Researcher: The binder covers a patch of helices and loops on a Fido domain-containing protein from Gammaproteobacteria, where hydrophobic side chains lie among charged and polar ones.

The target sequence is: MAEIVDAVNYLSVDDLIAINQRLIEEQTPDEPVGVLNPTNLSSSQARPSMVKYYAQTDDMFVLAAALIESLIQNHPFANANKRTAMMAGAIFLLLNGYELTAPGEEVVEIAVGIARKEYSVGELEAWLCQWSRAYDARQLCNVEDMTTVMGRFSIKLNP

The starting minibinder, 63 residues long, is: MSIKLLKIKILINFHLFFVREKGKLTPEQEAKVKEIQEKVRNADDSDIDELEKLQKEFEELFQ

Folding the sequences together gives this model.
């Protein structure tokens, strides 16, 4: 078996759908779950690997920003596009050695700002770097560890 | 641990956290959550198929 794998760990289309469904069902169950635009979803899923290839970068904040910005702008889901984008970005970072530690108020501001084009993707990259710390998710052995990591994303986002 | 196992563990724990955050589980549901948490905690790379089935079962139970 080949042990050489892409140095970056990506979320699949099915992963993004599962994240979206979970956020809606757990936080706002009255909102319909669904993919509005499968082509936009596939395009957004591919953004990190495309950016890695064309920019020749392993900068995880560049790759996470590309995913987040694309999901917000492409609006592939019926609901919860901003929440899905920020959570997918956080999970992408966990898979790649970083924990996003931003408080909920900051998450709302950056997500809304990206949606309104008030922040550039470069500013999102810097924001992710500012709020992230190195973190080895392989040490997540129990629910208490996950509670610490995931608790930051359970807070309802208000302006 | 393999990346596939790591991702499955993260996604299951993502769901479990939000289910518990609701704070409205029946005792039966709480017992099931505990069972799932133990299986996920103890899993290794040989258990990936079991974890995938558990993820699906968990999704069906709490939807």
């Amino acid at each position: 078996m080949a042990e050489i794998v892409d140095a970056v760990n990506y979320l699949s289309v099915d992963d993004l759908i599962a994240i979206n469904q979970r956020l809606i069902e757990e936080q706002t169950p009255d909102e319909p779950v669904g993919v509005l635009n499968p082509t936009n979803l596939s395009s957004s899923q591919a953004r990190p690997s495309m950016v890695k290839y064309y920019a020749q970068t392993d900068d995880m904040f560049v790759l996470a920003a590309a995913l987040i910005e694309s999901l917000i702008q492409n609006h592939p889901f019926a609901n919860a596009n901003k929440r899905t984008a920020m959570m997918a970005g956080a999970i992408f970072l966990l898979l790649n050695g970083y924990e996003l530690t931003a408080p909920g108020e900051e998450v709302v501001e950056i997500a809304v700002g990206i949606a309104r084009k008030e922040y550039s993707v470069g500013e999102l990259e810097a924001w992710l770097c500012q709020w992230s710390r190195a973190y080895d998710a392989r040490q997540l052995c129990n629910v208490e560890d996950m509670t610490t990591v995931m608790g930051r994303f359970s807070i309802k986002l208000n302006p | 641990m393999s990346i596939k196992l790591l991702k499955i563990k993260i996604l299951i724990n993502f769901h479990l956290f939000f289910v518990r955050e609701k704070g409205k589980l029946t005792p039966e549901q709480e017992a099931k959550v505990k069972e799932i948490q133990e299986k996920v905690r103890n899993a290794d790379d040989s258990d990936i198929d079991e974890l995938e089935k558990l993820q699906k079962e968990f999704e069906e139970l709490f939807q």

How do they meet?

Modeller: The binder's first helix lies across target residues I19, L23, M87, I91, L95 and M146, and also reaches the charged D15, R22, E26 and R138. All structures and outcomes here are computed predictions, untested by experiment.

Researcher: Binder R20, in the first helix, has no steady target contact. How would you characterise the impact of R20I on the bound state?

Modeller: It is predicted to be stabilised, so this variant becomes the parent sequence. I20 makes no steady contact either, though binder N13 gains target V143 and binder F14 loses target M150. The contacts don't clearly explain the gain.

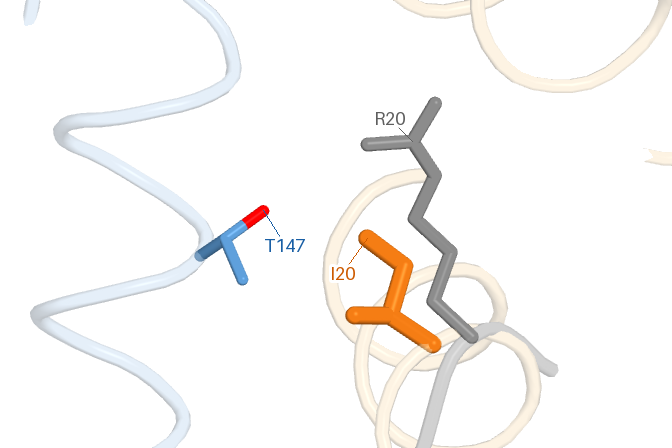
R20I near target T147, with the old side chain gray, the new one orange and target residues blue. Throughout, dashed lines are the polar contacts of just the one model drawn; the text goes by what most predictions agree on, which may be fewer bonds.

Researcher: Binder V40 and L61, in the second and third helices, also lack steady contacts. Judge the V40Y and L61Q variant: does binding drop?

Modeller: Yes, predicted binding drops, and neither edit stays. Neither new residue engages the target, although binder K22 gains a salt bridge to target E26. The cost may lie in the binder's own packing.

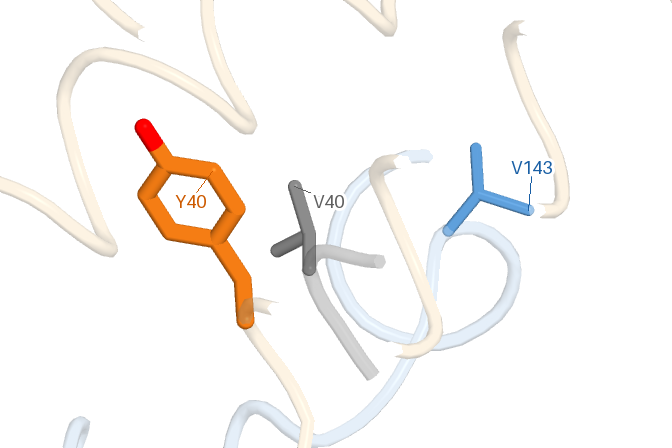
V40Y beside target V143.

Researcher: Binder Q37, in the second helix, rests against target V143. Is the Q37F variant worse at binding than the parent sequence?

Modeller: Yes, it is predicted to be far worse, and it has no reliable bound position. Perhaps a rigid ring cannot fit where the slimmer, flexible glutamine does.

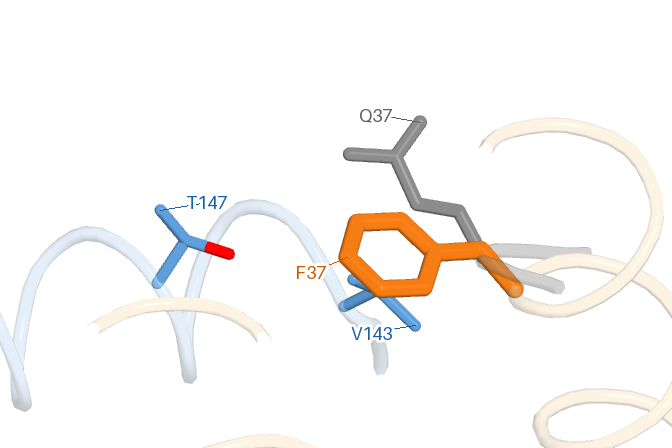
Q37F overlaid on the parent pose, with target V143 and T147.

Researcher: In the first helix, binder L6 touches target A137 and R138, while binder L11 touches D15, I19 and I91. Give me a call on L6I with L11F: keep, cut, or indifferent?

Modeller: Keep; predicted binding improves, and both enter the parent sequence. I6 retains R138, and F11 retains D15 and I19. Binder M1 now reaches target R138, binder E59 forms a salt bridge with target R22, and binder F14 trades target I91 for M150. The helix may settle differently, but neither edit can take sole credit.

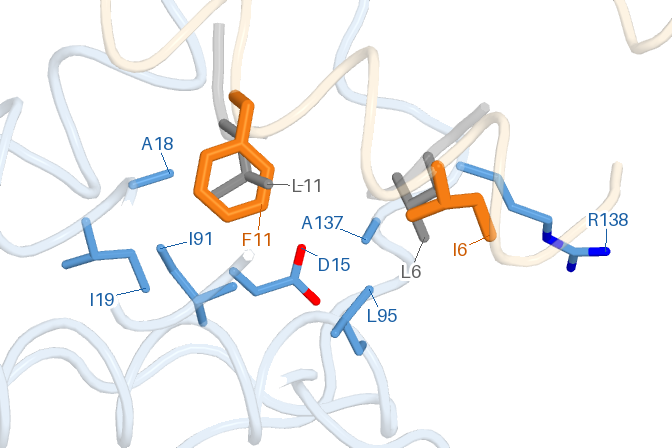
L11F and L6I among target D15, I19, I91, A137 and R138.

Researcher: Binder K9, in the same helix, only grazes target L140. Would K9G help or hurt the interaction?

Modeller: Hurt, badly, according to the prediction, which cannot place the variant with confidence. So faint a contact hardly explains that. Glycine's flexibility may destabilise the helix that carries most of the interface.

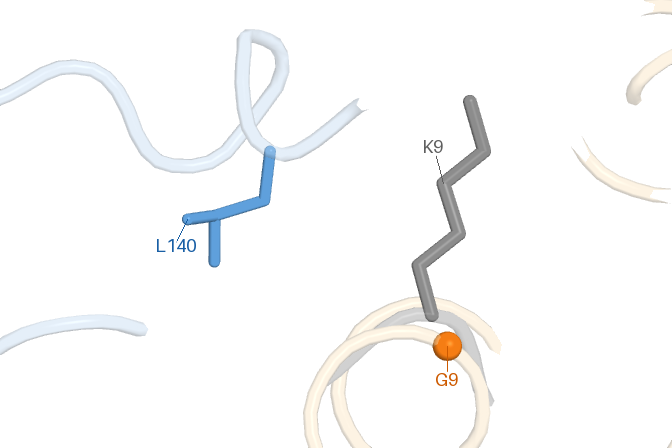
K9G overlaid on the parent pose, near target L140.

Researcher: Binder F58 and F62, in the third helix, have no lasting target contact. What do F58L and F62R do to the bound state?

Modeller: It is essentially unaltered in the prediction, so the parent sequence stands. L58 gains a backbone hydrogen bond with target R22, R62 stays unengaged, and the contacts from binder M1 and E59 disappear. Gains and losses may cancel.

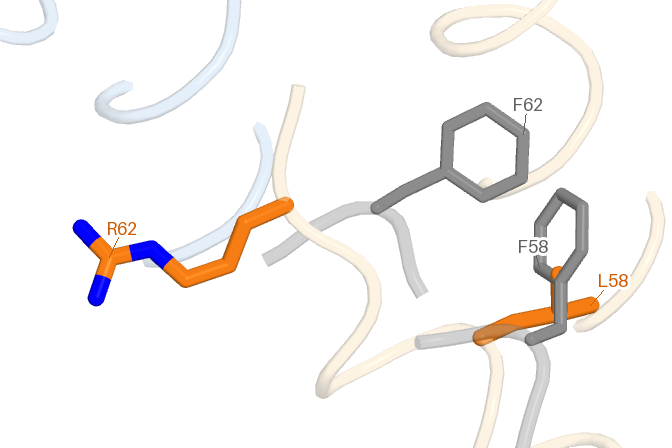
F58L and F62R, with the old binder overlaid on the new pose and no target residue close enough to draw.

Researcher: Back in the first helix, binder L16 touches target V143, and binder F18 lies against R22 and E26. Judge L16Y with F18R: does binding drop?

Modeller: Yes, predicted binding drops sharply, leaving no dependable arrangement. Arginine could be repelled by target R22, or tyrosine could crowd V143; this variant cannot separate the two.

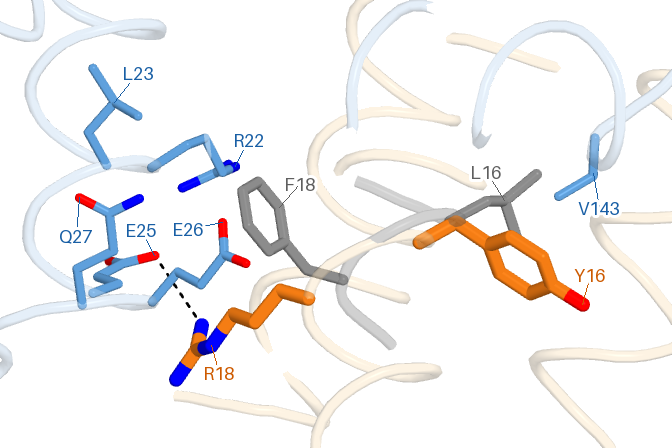
F18R and L16Y with target R22, L23, E26 and V143.

Researcher: Binder H15, midway along that helix, presses against target R22 and hydrogen-bonds to it. Is H15F worse than the parent sequence?

Modeller: Yes, its modelled binding is worse. F15 still touches R22, and binder F17 gains target G151 and S154, but the hydrogen bond goes. Histidine probably suits this spot because its ring nitrogen can accept a bond from arginine.

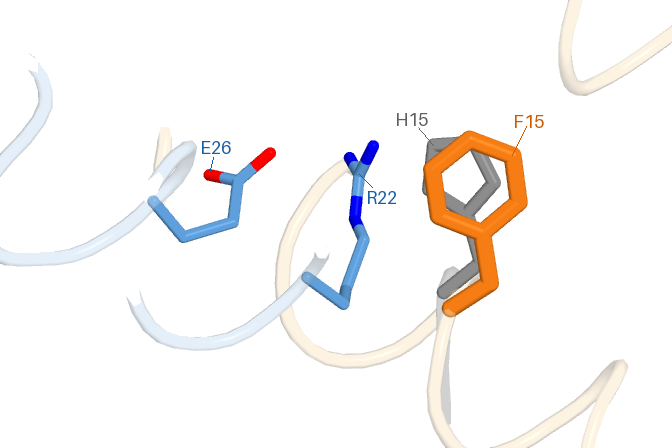
H15F beside target R22 and E26.

Researcher: Binder F17 sits against target T147 and M150, and its neighbour F18 against R22 and E26. Your call on F17Y with F18Q: keep, cut, or indifferent?

Modeller: Cut; predicted binding worsens. Y17 touches target M150 and G151 and hydrogen-bonds to S154, while Q18 keeps E26 and bonds to Q27. Binder L16 loses target V143. The new bonds may not repay the lost packing and the cost of taking polar groups out of water.

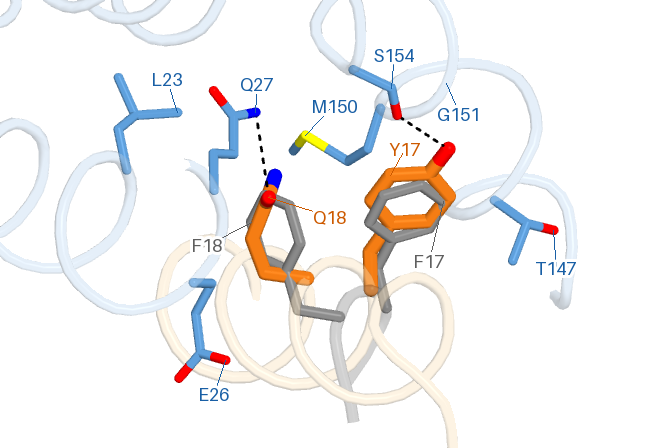
F17Y and F18Q with target E26, Q27, T147, M150 and S154.

Researcher: Binder I6 touches target R138, and F17 still meets T147 and M150. Would I6L with F17I help or hurt?

Modeller: Help, the prediction says, and both join the parent sequence. The restored L6 touches target L95 and A137, I17 shifts to M146, and binder F14 loses M150. Aliphatic side chains may fit these hydrophobic spots more snugly, though neither edit is isolated.

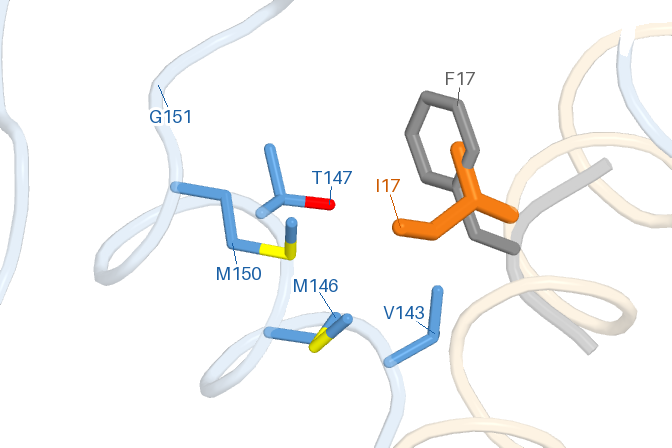
F17I among target V143, M146, T147 and M150.

Researcher: Binder M1, in the loop before the first helix, leans on target R138. How would you characterise the impact of M1W?

Modeller: The modelled bound state is destabilised. W1 still touches R138 and no other contact changes, so the contacts leave this unexplained.

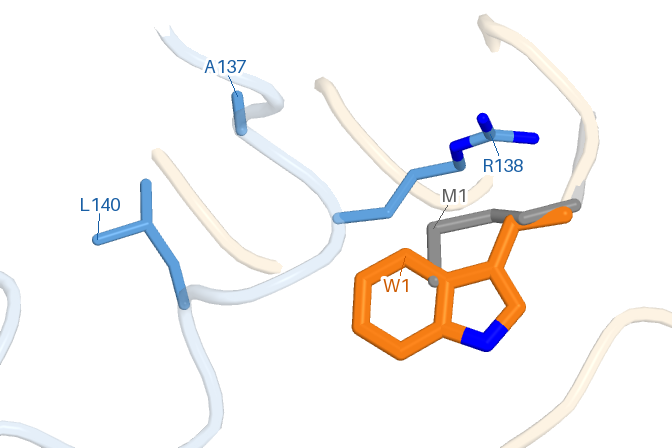
M1W near target A137, R138 and L140.

Researcher: Binder F18 now covers target R22, E26 and Q27, while binder R41, in the second helix, touches C141. Judge F18I with R41F: does binding drop?

Modeller: Yes, computed binding falls steeply. I18 keeps only E26, and F41 touches C141 and N142. Binder I3 and L16 lose target L95 and V143, respectively. Isoleucine may lack the ring's reach, but R41F could contribute too.

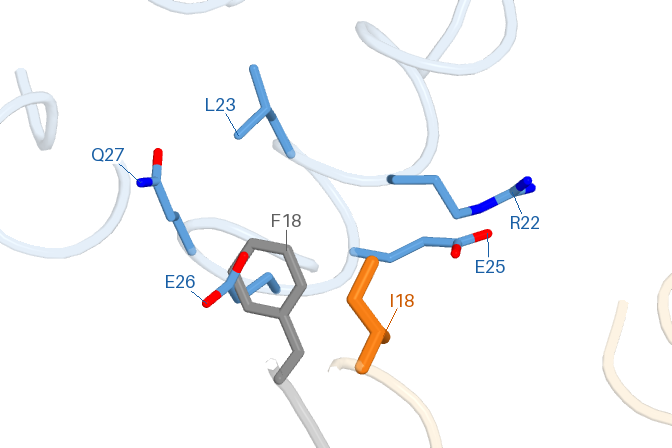
F18I with target R22, L23, E26 and Q27.

Researcher: Binder K7, in the first helix, forms a salt bridge with target D15, hydrogen-bonds to the Y10 backbone and touches L95. Is K7N with F18V, which removes the ring over R22, E26 and Q27, worse than the parent sequence?

Modeller: Yes, far worse in the prediction, with no trustworthy placement. Asparagine lacks lysine's charge and length, and valine is much smaller than phenylalanine, so the helix plausibly loosens at both sites.

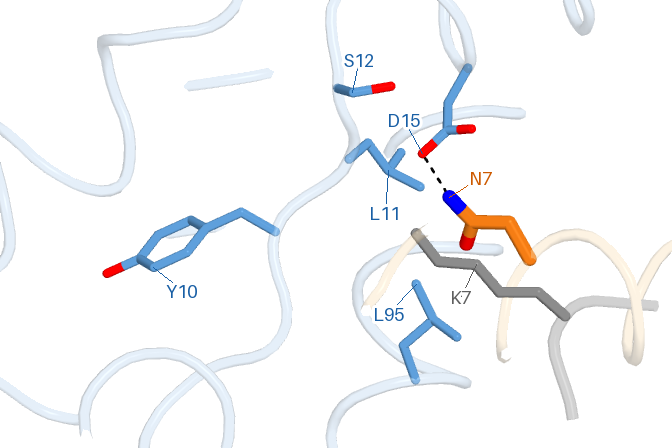
K7N near target Y10, D15 and L95.

Researcher: Binder M1 contacts target R138, and binder L16 contacts V143. Keep, cut, or indifferent on M1S with L16S?

Modeller: Cut; expected binding worsens greatly. S1 has no steady contact, and S16 merely brushes V143. Despite some new packing elsewhere, binder N13 loses its hydrogen bond to the V143 backbone. Serine is probably too small and polar at one or both positions.

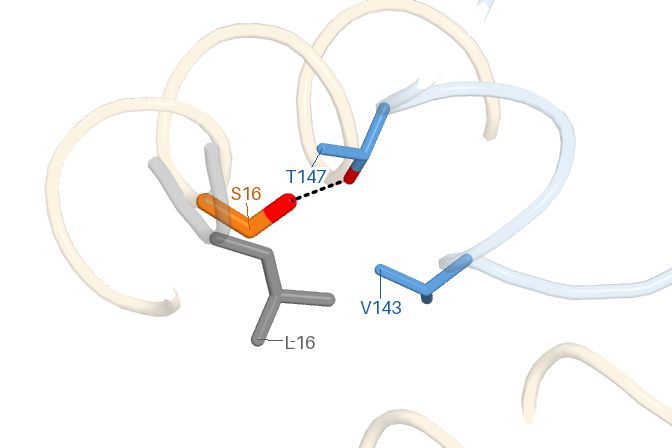
L16S beside target V143 and T147.

Researcher: Binder F11 lies on target D15 and I19, and binder E59, in the third helix, pairs with R22. Would F11Y with E59D help or hurt?

Modeller: Hurt, as modelled. Y11 exchanges that packing for a hydrogen bond to R22, D59 preserves the salt bridge, and binder N13 loses its backbone bond to target V143. The hydroxyl may draw the ring away from I19, although the shorter acid could also matter.

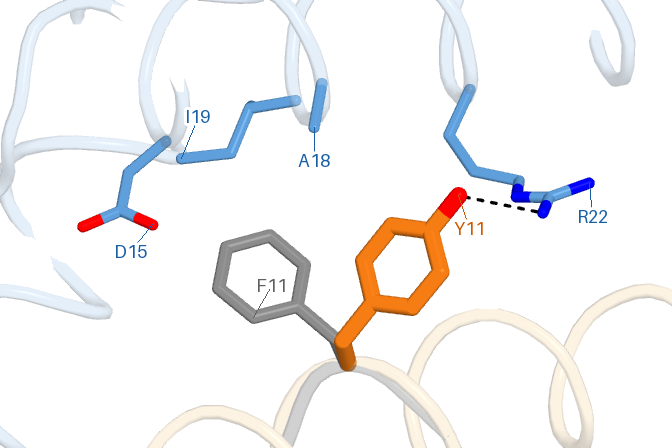
F11Y with target D15, A18, I19 and R22.

Researcher: In the first helix, binder I10 nestles against target I91, L95 and M146, and H15 hydrogen-bonds to R22. How do I10T and H15E affect the bound state?

Modeller: It is predicted to be strongly destabilised. T10 keeps L95 and M146 but loses I91. E15 forms a salt bridge with R22 while binder E59 loses its own. The variant may be putting a hydroxyl in a hydrophobic patch while merely swapping one charge pair for another.

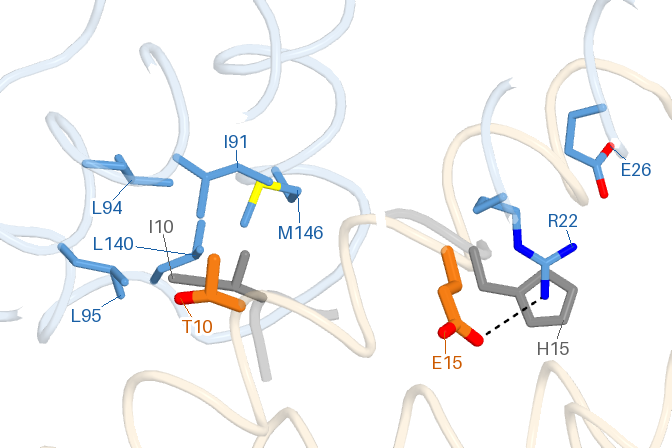
I10T and H15E with target R22, I91, L95 and M146.

Researcher: Binder F11 meets target D15 and I19, and binder R41 meets C141. Judge F11Q with R41M: does binding drop?

Modeller: Yes, predicted binding drops a long way, and the pose is too uncertain to read contacts from. Losing the ring against I19 is a plausible cause, but R41M cannot be excluded.

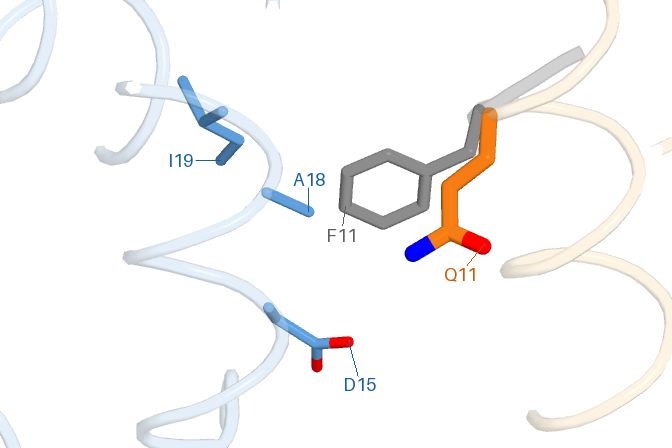
F11Q overlaid on the parent pose, with target D15, A18 and I19.

Researcher: Consider F11Y with F18H, changing the binder rings over target D15 and I19 and over R22, E26 and Q27. Is that variant worse than the parent sequence?

Modeller: Yes, its predicted binding is far worse, with no convincing bound arrangement. Both residues remain aromatic but become more polar, which suggests that a ring alone is insufficient at one or both sites.

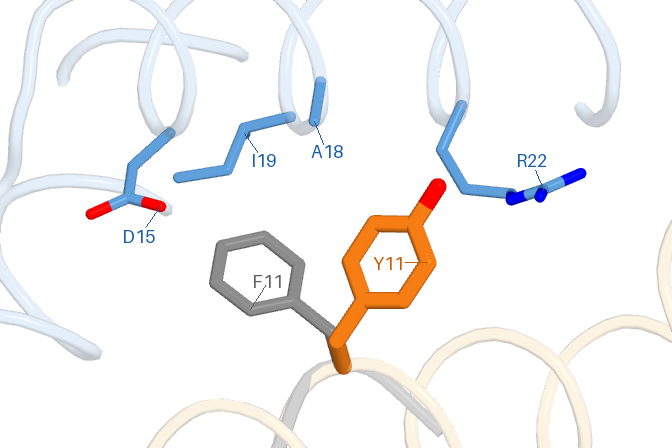
F11Y overlaid on the parent pose, with target D15, I19 and R22.

Researcher: Which variant ranks highest overall?

Modeller: The one carrying L11F, F17I and R20I, with position 6 back at leucine. Its predicted binding is far better than the start's, and its interface is confidently modelled, with binder I20 now touching target V143.

Its sequence is: MSIKLLKIKIFINFHLIFVIEKGKLTPEQEAKVKEIQEKVRNADDSDIDELEKLQKEFEELFQ

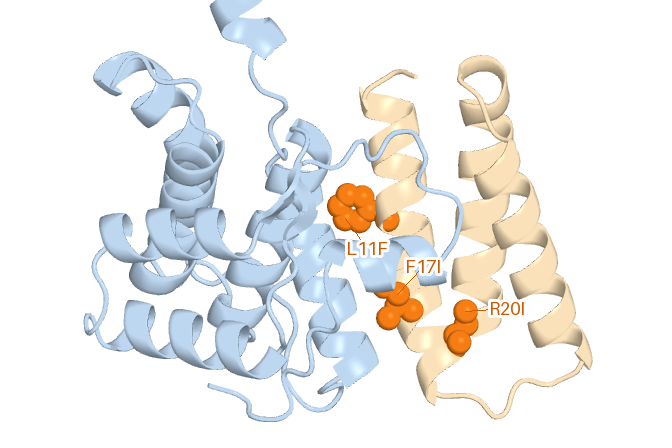
The whole final complex, with the target pale blue, the binder pale orange and side chains that differ from the start as orange spheres.

Researcher: What does this target want from a binder?

Modeller: The predictions favour a helix with a hydrophobic face. Binder L6 and I10 cover the area around target L95, while binder L16, I17 and I20 supply aliphatic packing around V143 and M146. Phenylalanine is favoured at binder 11, against I19, and at 18, across R22, E26 and Q27, though that evidence comes from paired edits. Binder F14 covers I19, L23 and M87, but no variant tests it.

Around that face, the favoured design pairs binder K7 with target D15, K22 with E26 and E59 with R22. Binder H15 hydrogen-bonds to R22, and N13 to the V143 backbone.

The predictions argue against glycine at binder position 9, tryptophan at 1, and phenylalanine at 15 or 37. They also disfavour variants that put more polar side chains on the hydrophobic face, even when those variants gain a hydrogen bond or salt bridge.